Engineer: A phenylalanine sits in the middle of this site, on a helix of the target, a DUF86 domain-containing protein from Eggerthellaceae. The binder is a 92-residue miniprotein.

The target sequence is MSALSTRDASILEGIVSNCNSIEDRIERHRVDRTVFIKQADLREMLLFPLIQIGELANHLSEQALATYDDIPWSDIVGMRHMIVHGYGTIDTTWAWTTIAQDVPELKRLCSSILEGR

The starting binder is QNYDKEELYYRLFYYVYVMVSAVSKEKGKEPSKEEYFEIFDKAEKQMLEELEEEEKKEVIRELVKELKEFVKNNQAENFVEIAMEVMKKLLQ

Modelled complex:
């Protein structure tokens, strides 16, 4: 039961907001794996919120990172680099897996932290 | 079922982020203001070539104008910070 700083709480709220935005757009545009791989414009509008999640995670305090170490923060921070390979090439399969599987779980975990404060 | 402004913003921001990342990697530091302006112009050109509707093109032109104004007048840690601040202004 560590006190969550106002700054760390604001960061977690931003992460949840970006997760919501990704999920809402996937639902609204009926994005599945095939659409994500084939339709660059739909893919690109989902990639920037994912980059924002990584940037927000990068600003969490050492205390927050240590307290909530069941979340793979270093992987989340590093995914910005995975999204952008040289000359803008991306691993679309990896990005889809992250969006489809990891974003909903990250949202759940961050929401739980915020509710328990 | 078509894009809202935020979806267009995210596409342009992604193009800019890719270009910023390439410049930063080659230089070992963030782009200069002049390099940002060049990147914004390249990303704008790419979006305008992809878009069909004039209304959407105007959204992108306004976004690029605001990005340039922000970079001209402000200091920011990185492009993600620039994008968040500009988007907040435009969507308020």
């Amino acid at each position: 039961m560590s006190a969550l700083s106002t700054r760390d709480a604001s960061i977690l709220e931003g992460i949840v907001s970006n997760c919501n935005s990704i999920e809402d757009r996937i639902e609204r545009h009926r994005v599945d794996r095939t659409v994500f791989i084939k339709q660059a414009d739909l893919r690109e509008m989902l990639l920037f919120p994912l980059i924002q999640i990584g940037e927000l995670a990068n600003h969490l305090s050492e205390q927050a990172l240590a307290t909530y170490d069941d979340i793979p923060w270093s992987d989340i921070v590093g995914m910005r680099h995975m999204i952008v390979h040289g000359y803008g090439t991306i691993d679309t399969t990896w990005a889809w897996t992250t969006i489809a599987q990891d974003v909903p779980e990250l949202k759940r975990l961050c929401s739980s932290i915020l509710e328990g404060r | 079922q078509n894009y809202d402004k935020e979806e267009l913003y995210y596409r342009l921001f992604y193009y800019v982020y890719v270009m910023v990342s390439a410049v930063s990697k080659e230089k070992g530091k963030e782009p200069s203001k002049e390099e940002y302006f060049e990147i914004f112009d390249k990303a704008e050109k790419q979006m305008l070539e992809e878009l069909e509707e004039e209304e959407k093109k105007e959204v992108i032109r306004e976004l690029v104008k605001e990005l340039k104004e922000f970079v001209k007048n402000n200091q920011a840690e990185n492009f993600v910070e620039i994008a968040m601040e500009v988007m907040k202004k435009l969507l308020q």

What surrounds that ring?

Analyst: The target's Phe48 forms a hydrophobic patch with Met45, Leu47, Ile51 and Val84. Arg25, Arg28 and His29 make a basic edge, and Asp41, Glu44 and Glu55 supply negative charge. The binder's first and fourth helices cover the site. Every structure and outcome here is a computed prediction, not an assay result. Each round is compared with the template, the best design so far.

Engineer: Round one is Val18Met+Phe79Arg. The binder's Val18 touches target Val84, and its Phe79 leans on target Phe48. Tighter or looser?

Analyst: Far looser, by prediction, with no reliable placement of the binder. A charge beside the hydrophobic patch may be costly, or methionine may crowd its neighbours; the pair cannot tell us which.

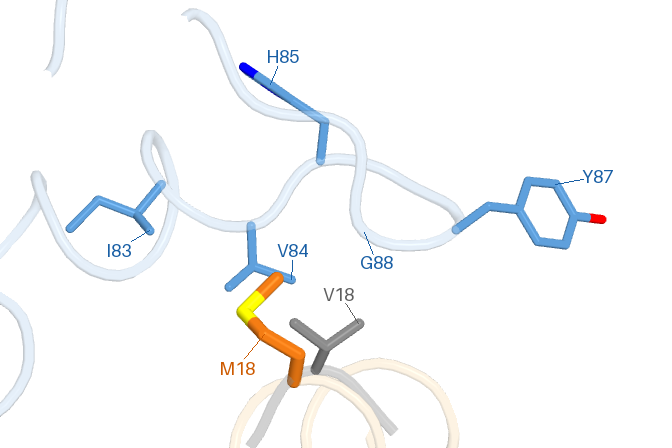
Val18Met overlaid on the template's pose near target Ile83, Val84 and Tyr87, with the old side chain gray, the new one orange and target residues blue. The close-ups each come from a single predicted structure, whose polar contacts are dashed; some don't hold up in repeat predictions, and the text doesn't count them.

Engineer: Leu12Tyr changes a first-helix residue with no steady target contact. Does it weaken the hold?

Analyst: No, the predicted hold becomes much firmer, and this is the new template. Tyr12 makes no steady contact either. Elsewhere, binder Tyr3 gains target His29 and Leu42, binder Tyr10 hydrogen-bonds to target Ser21, and binder Val18 leaves target Val84. The benefit seems indirect, perhaps through how the helix sits.

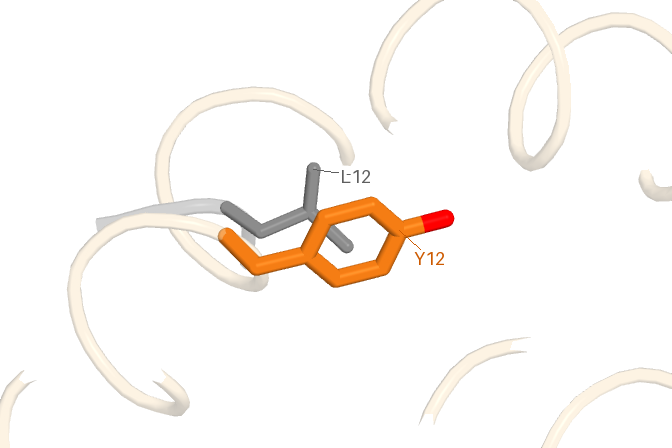
Leu12Tyr, with no target residue close enough to draw.

Engineer: Characterise Tyr10Asn+Arg11Met. Besides that hydrogen bond, Tyr10 lies against target Met45, Phe48 and Pro49. Arg11 touches target Asp41 and Met45 and forms a salt bridge with Glu44.

Analyst: Favourable: predicted binding improves, and both swaps carry forward. Asn10 hydrogen-bonds to target Arg25 and keeps Met45 and Phe48. Met11 keeps target Asp41 and Met45 without the salt bridge. A compact polar group may suit the basic edge, and methionine the nonpolar surface, but neither earns separate credit.

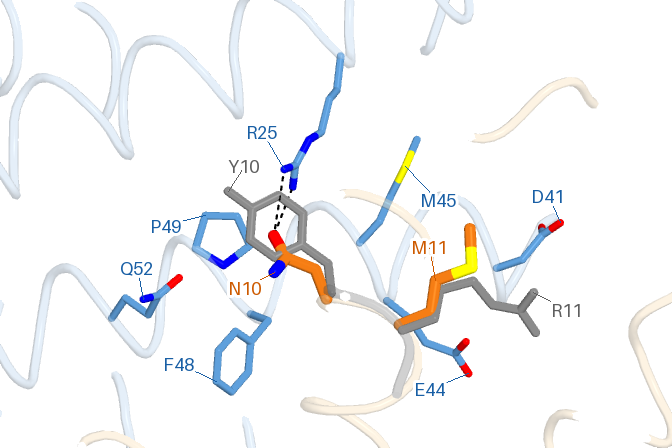
Tyr10Asn+Arg11Met beside target Arg25, Asp41, Glu44, Met45 and Phe48.

Engineer: Now Glu7Val. The binder's Glu7 rests against target Arg25, His29 and Met45, with a salt bridge to Arg28 and a hydrogen bond to His29. Tighter or looser?

Analyst: Much looser in the model. Val7 retains only target Met45. Binder Asn2 also loses its backbone hydrogen bond to target Arg28, and binder Tyr3 lets go of target Asp41. The carboxylate probably anchors this end of the binder to the basic edge.

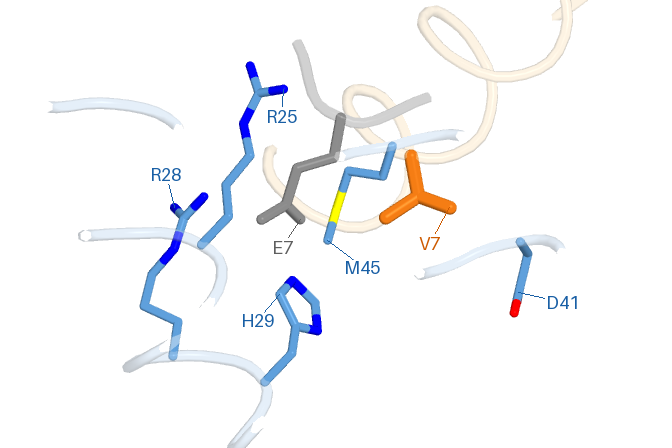
Glu7Val among target Arg25, Arg28, His29 and Met45.

Engineer: The binder's Glu50, on the second helix, sits near the like charge of target Glu44. Does Glu50Val reduce the hold?

Analyst: The predicted hold is about the same, so the template stays. Val50 has no steady target contact. The repulsion it removes was presumably weak, as it often is between solvent-exposed charges.

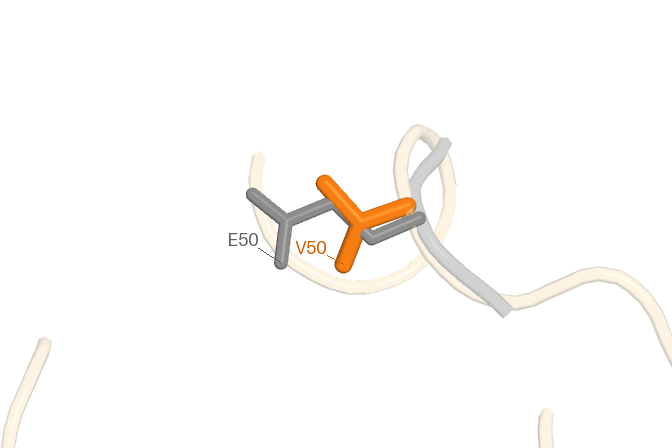
Glu50Val, with no target residue near enough to show.

Engineer: What is the effect of Val23Phe, at a first-helix position that makes no steady contact?

Analyst: Neutral: computed binding is essentially unaltered. Phe23 does not engage the target either, so adding a ring away from the interface is no general recipe.

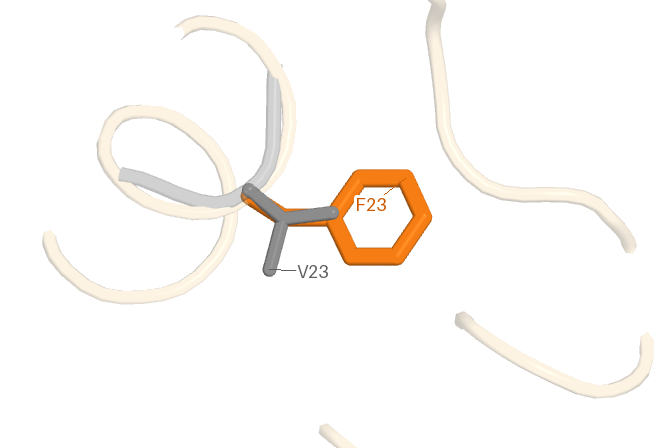
Val23Phe, with no target residue within drawing range.

Engineer: Next is Tyr14Arg+Tyr15His. The binder's Tyr14 lies across target Glu44, Leu47 and Ile51, while its Tyr15 touches and hydrogen-bonds to Glu44. Tighter or looser?

Analyst: Predicted to be far looser, with no trustworthy bound arrangement. Forcing a charged arginine against leucine and isoleucine is a plausible cause, though His15 may share the blame.

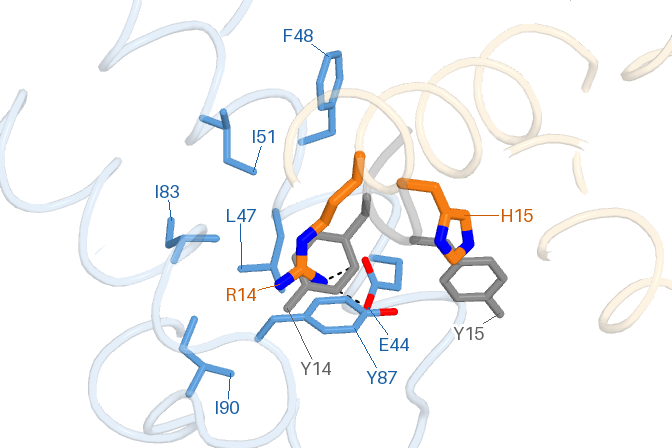
Tyr14Arg+Tyr15His beside target Glu44, Leu47, Phe48 and Ile51.

Engineer: The binder's Ala83, in the fourth helix, nestles against target Phe48. Does Ala83Pro loosen the hold?

Analyst: Yes, the modelled hold is reduced. Pro83 still touches that ring, so the contacts do not explain it. Proline lacks the backbone hydrogen a helix needs and probably distorts this one.

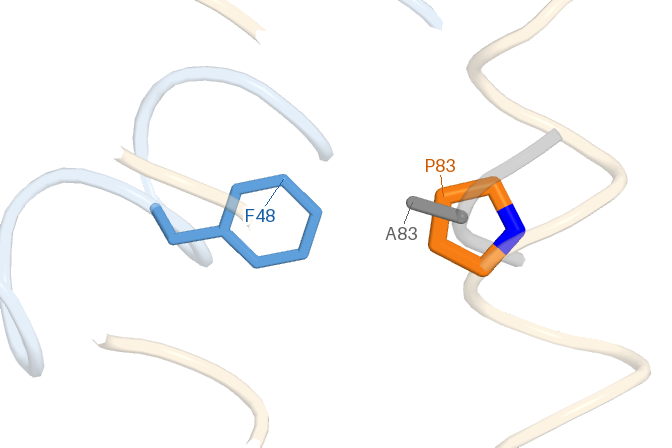
Ala83Pro next to target Phe48.

Engineer: Characterise Tyr15Lys, which replaces the tyrosine that hydrogen-bonds to target Glu44.

Analyst: Favourable: binding is predicted to improve, and Lys15 joins the template. It still lies against target Glu44 and now forms a salt bridge with it. A complementary charge likely serves that carboxylate better than a neutral hydroxyl does.

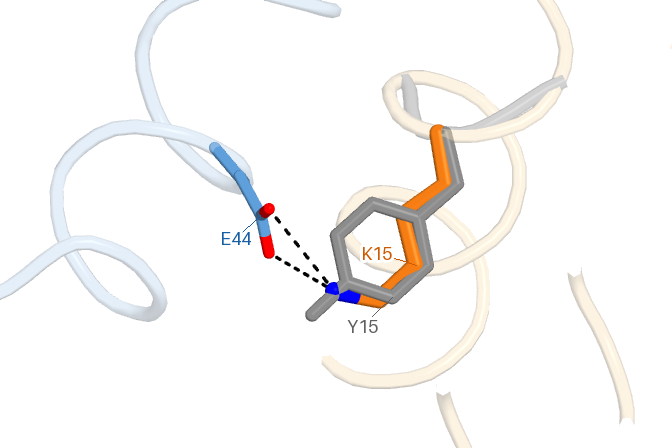
Tyr15Lys beside target Glu44.

Engineer: Phe79Leu changes the binder ring that leans on target Phe48. Tighter or looser?

Analyst: Neither; predicted affinity roughly matches the template's. Leu79 has no steady target contact, so this ring pairing seems dispensable. That suggests round one's drop involved more than losing the ring.

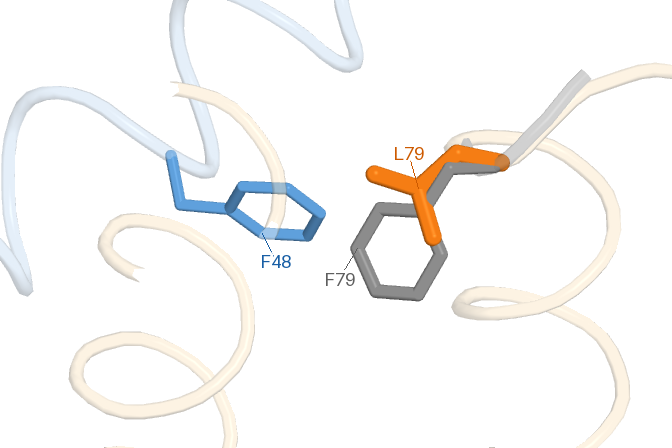
Phe79Leu near target Phe48.

Engineer: The binder's Tyr17 covers target Ile51 and Val84. Does Tyr17Phe cost any hold?

Analyst: No, the computed hold is largely unaffected. Phe17 covers the same residues. These partners are hydrophobic, so the ring probably does the work and the hydroxyl adds little.

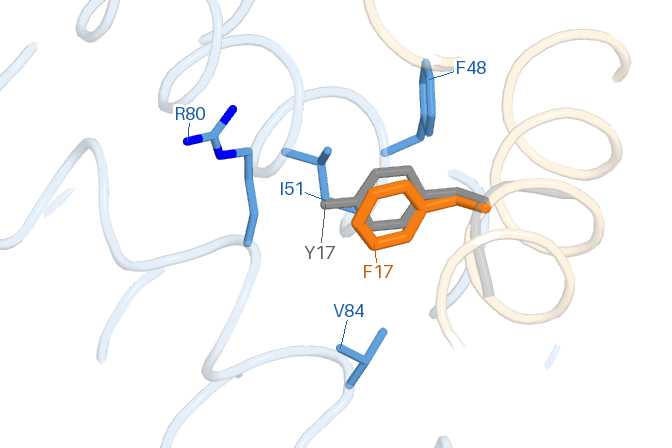
Tyr17Phe with target Phe48, Ile51, Arg80 and Val84.

Engineer: What does Glu7Ala do? It removes the glutamate that bonds to target Arg28 and His29 and touches Arg25 and Met45.

Analyst: It is unfavourable: predicted binding suffers, though less than with valine. Ala7 touches target Arg25 and Met45 but loses the polar bonds, and the binder's N-terminal loop loses contacts with target Arg28 and His29. Both swaps remove the acid; valine may cost more because its branched side chain suits helices poorly.

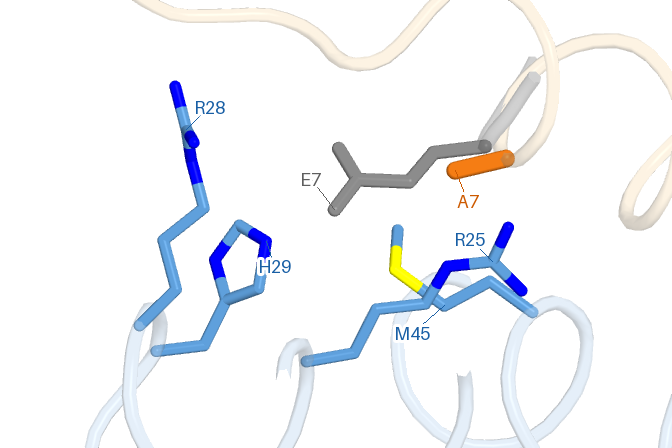
Glu7Ala among target Arg25, Arg28, His29 and Met45.

Engineer: Take Tyr14Glu+Phe79His. The binder's Tyr14 now touches target Glu44, Leu47, Ile51 and Ile83, and its Phe79 meets target Phe48. Tighter or looser?

Analyst: Far looser, the prediction says, and no dependable pose emerges. Glu14 would put an acid beside target Glu44 and on hydrophobic surface. Either charge at position 14 accompanies a large drop, but always alongside another swap, so the cause remains an inference.

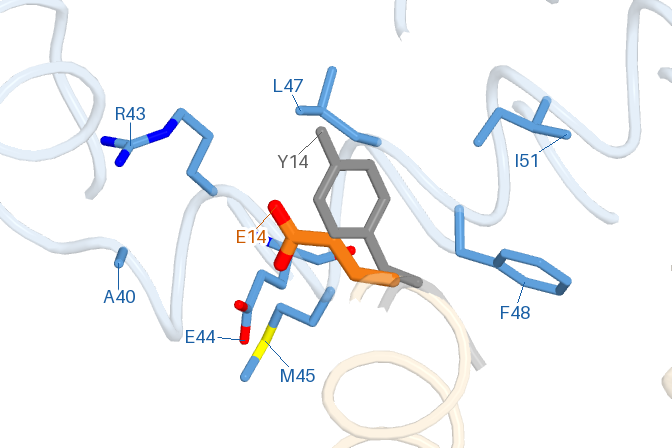
Tyr14Glu overlaid on the template's pose near target Glu44, Leu47, Phe48 and Ile51.

Engineer: Glu7Asp+Glu77Asp shortens the binder acid that bonds to target Arg28 and His29, and a loop acid near target Glu55. Is the hold reduced?

Analyst: No, the predicted hold stays about level. Asp7 keeps those bonds and adds a salt bridge to target Arg25, while Asp77 has no steady contact. Set beside valine and alanine, this suggests that charge matters more than length at position 7.

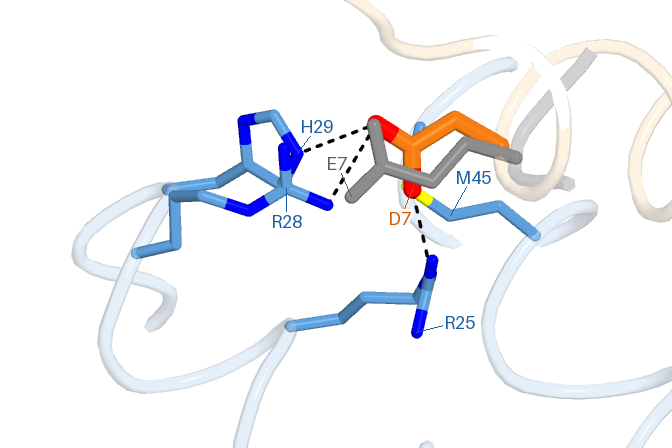
Glu7Asp among target Arg25, Arg28, His29 and Met45.

Engineer: Characterise Phe13Gln+Asn78His. The binder's Phe13 touches target Phe48, and its Asn78 hydrogen-bonds to target Glu55.

Analyst: Neutral: modelled binding hardly moves. Gln13 still meets target Phe48, which binder Tyr17 now reaches too, while His78 only grazes target Glu55. Neither the old ring nor the hydrogen bond looks essential, although the swaps could offset each other.

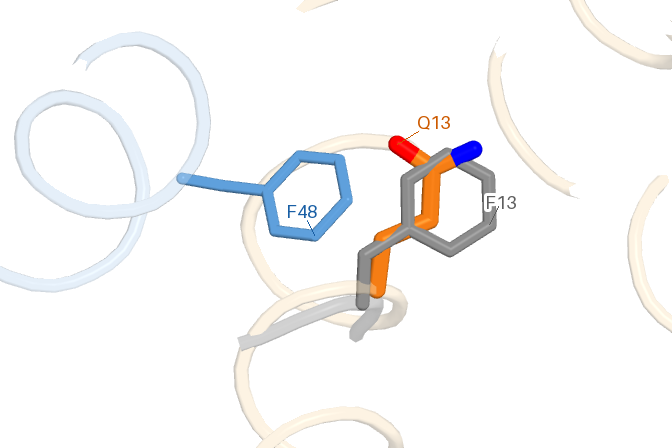
Phe13Gln next to target Phe48.

Engineer: The binder's Tyr3, in the N-terminal loop, contacts target His29, Asp41, Leu42 and Met45 and hydrogen-bonds to Asp41. Is Tyr3Phe tighter or looser?

Analyst: Neither; expected affinity is about the same. Phe3 keeps those neighbours without the hydrogen bond. An exposed hydroxyl may bond to water almost as well as to the target, so removing it can cost little.

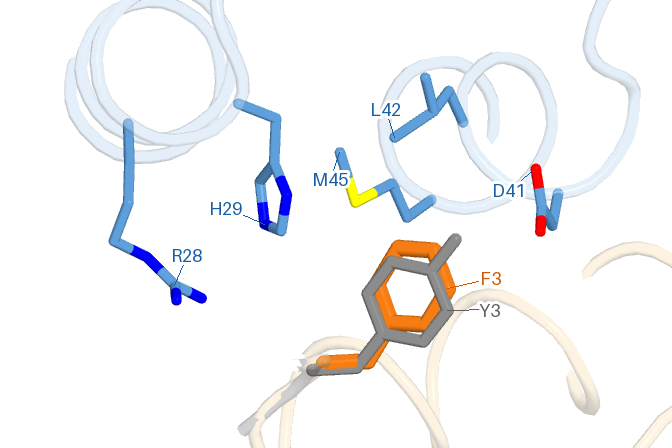
Tyr3Phe with target His29, Asp41, Leu42 and Met45.

Engineer: Does Tyr14Met+Val80Ile weaken the hold? The binder's Tyr14 spans target Glu44, Leu47, Ile51 and Ile83, and its Val80 touches target Gln52 and Glu55.

Analyst: No, the predicted hold is much the same. Met14 trades target Ile83 for Phe48, and Ile80 adds target Ile51. Position 14 apparently accepts a sizeable nonpolar side chain without a ring, at least in this pairing.

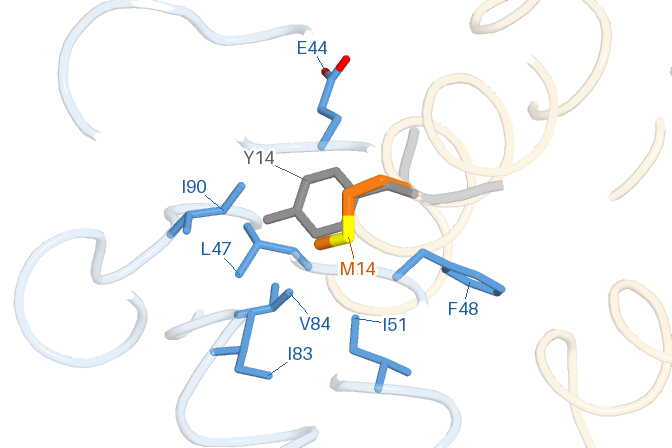
Tyr14Met against target Glu44, Leu47, Phe48 and Ile51.

Engineer: What is the effect of Phe13Tyr, on the first-helix ring that touches target Phe48?

Analyst: Neutral: predicted binding is about unchanged. Tyr13 keeps the contact and its hydroxyl finds no target partner. Together with the glutamine variant, this suggests a tolerant position.

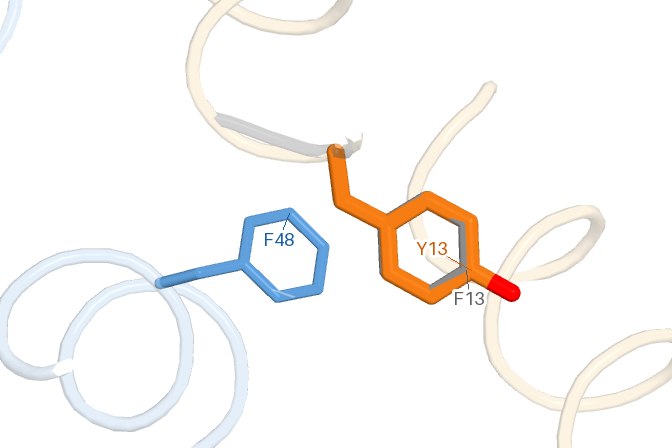
Phe13Tyr beside target Phe48.

Engineer: Consider Tyr14Phe+Lys15Arg. The binder's Tyr14 touches target Glu44, Leu47, Ile51 and Ile83, and its Lys15 pairs with Glu44. Tighter or looser?

Analyst: Neither; computed affinity is close to the template's. Phe14 additionally reaches target Phe48, Val84 and Ile90, and Arg15 forms salt bridges with target Asp41 and Glu44. The chemistry is conserved, and the extra contacts bring no clear gain.

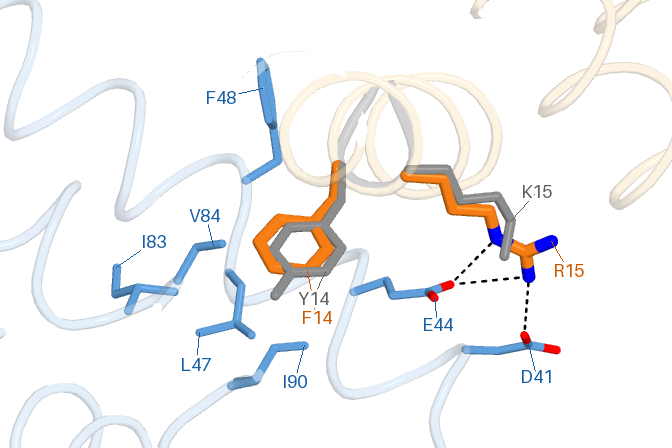
Tyr14Phe+Lys15Arg with target Asp41, Glu44, Leu47, Phe48 and Val84.

Engineer: Which design comes out best overall?

Analyst: The one carrying Tyr10Asn+Arg11Met+Leu12Tyr+Tyr15Lys. It is predicted to bind far better than the start, with a confidently modelled interface.

Its sequence is QNYDKEELYNMYFYKVYVMVSAVSKEKGKEPSKEEYFEIFDKAEKQMLEELEEEEKKEVIRELVKELKEFVKNNQAENFVEIAMEVMKKLLQ

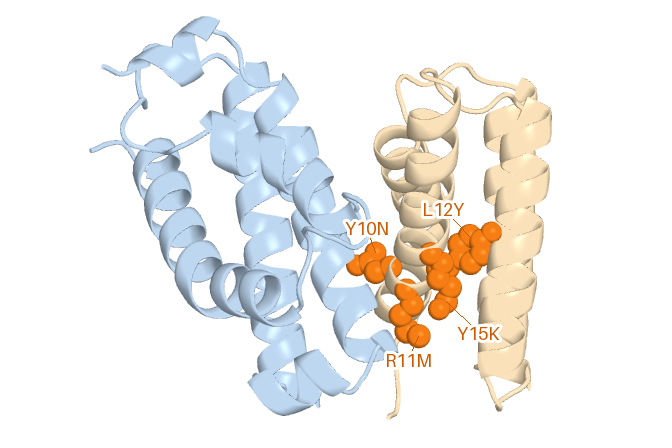
The whole final complex, with the target pale blue, the binder pale orange and side chains that differ from the start as orange spheres.

Engineer: So what does this target want from a binder?

Analyst: The predictions favour a first helix that matches each zone of the site. Binder position 7 wants an acid facing target Arg25, Arg28 and His29, and position 15 a positive charge for target Glu44. Position 14 seems to want a large, uncharged, mostly nonpolar side chain over target Leu47 and Ile51. Tyrosine or phenylalanine serves at positions 3 and 17. Asn10 and Met11 are favoured as a pair, and Tyr12 helps without steady target contact.

The predictions argue against a nonpolar residue at binder position 7 and proline at 83. Less certainly, since those swaps came in pairs, they argue against charge at 14 and arginine or histidine at 79. More contacts alone do not promise a better design.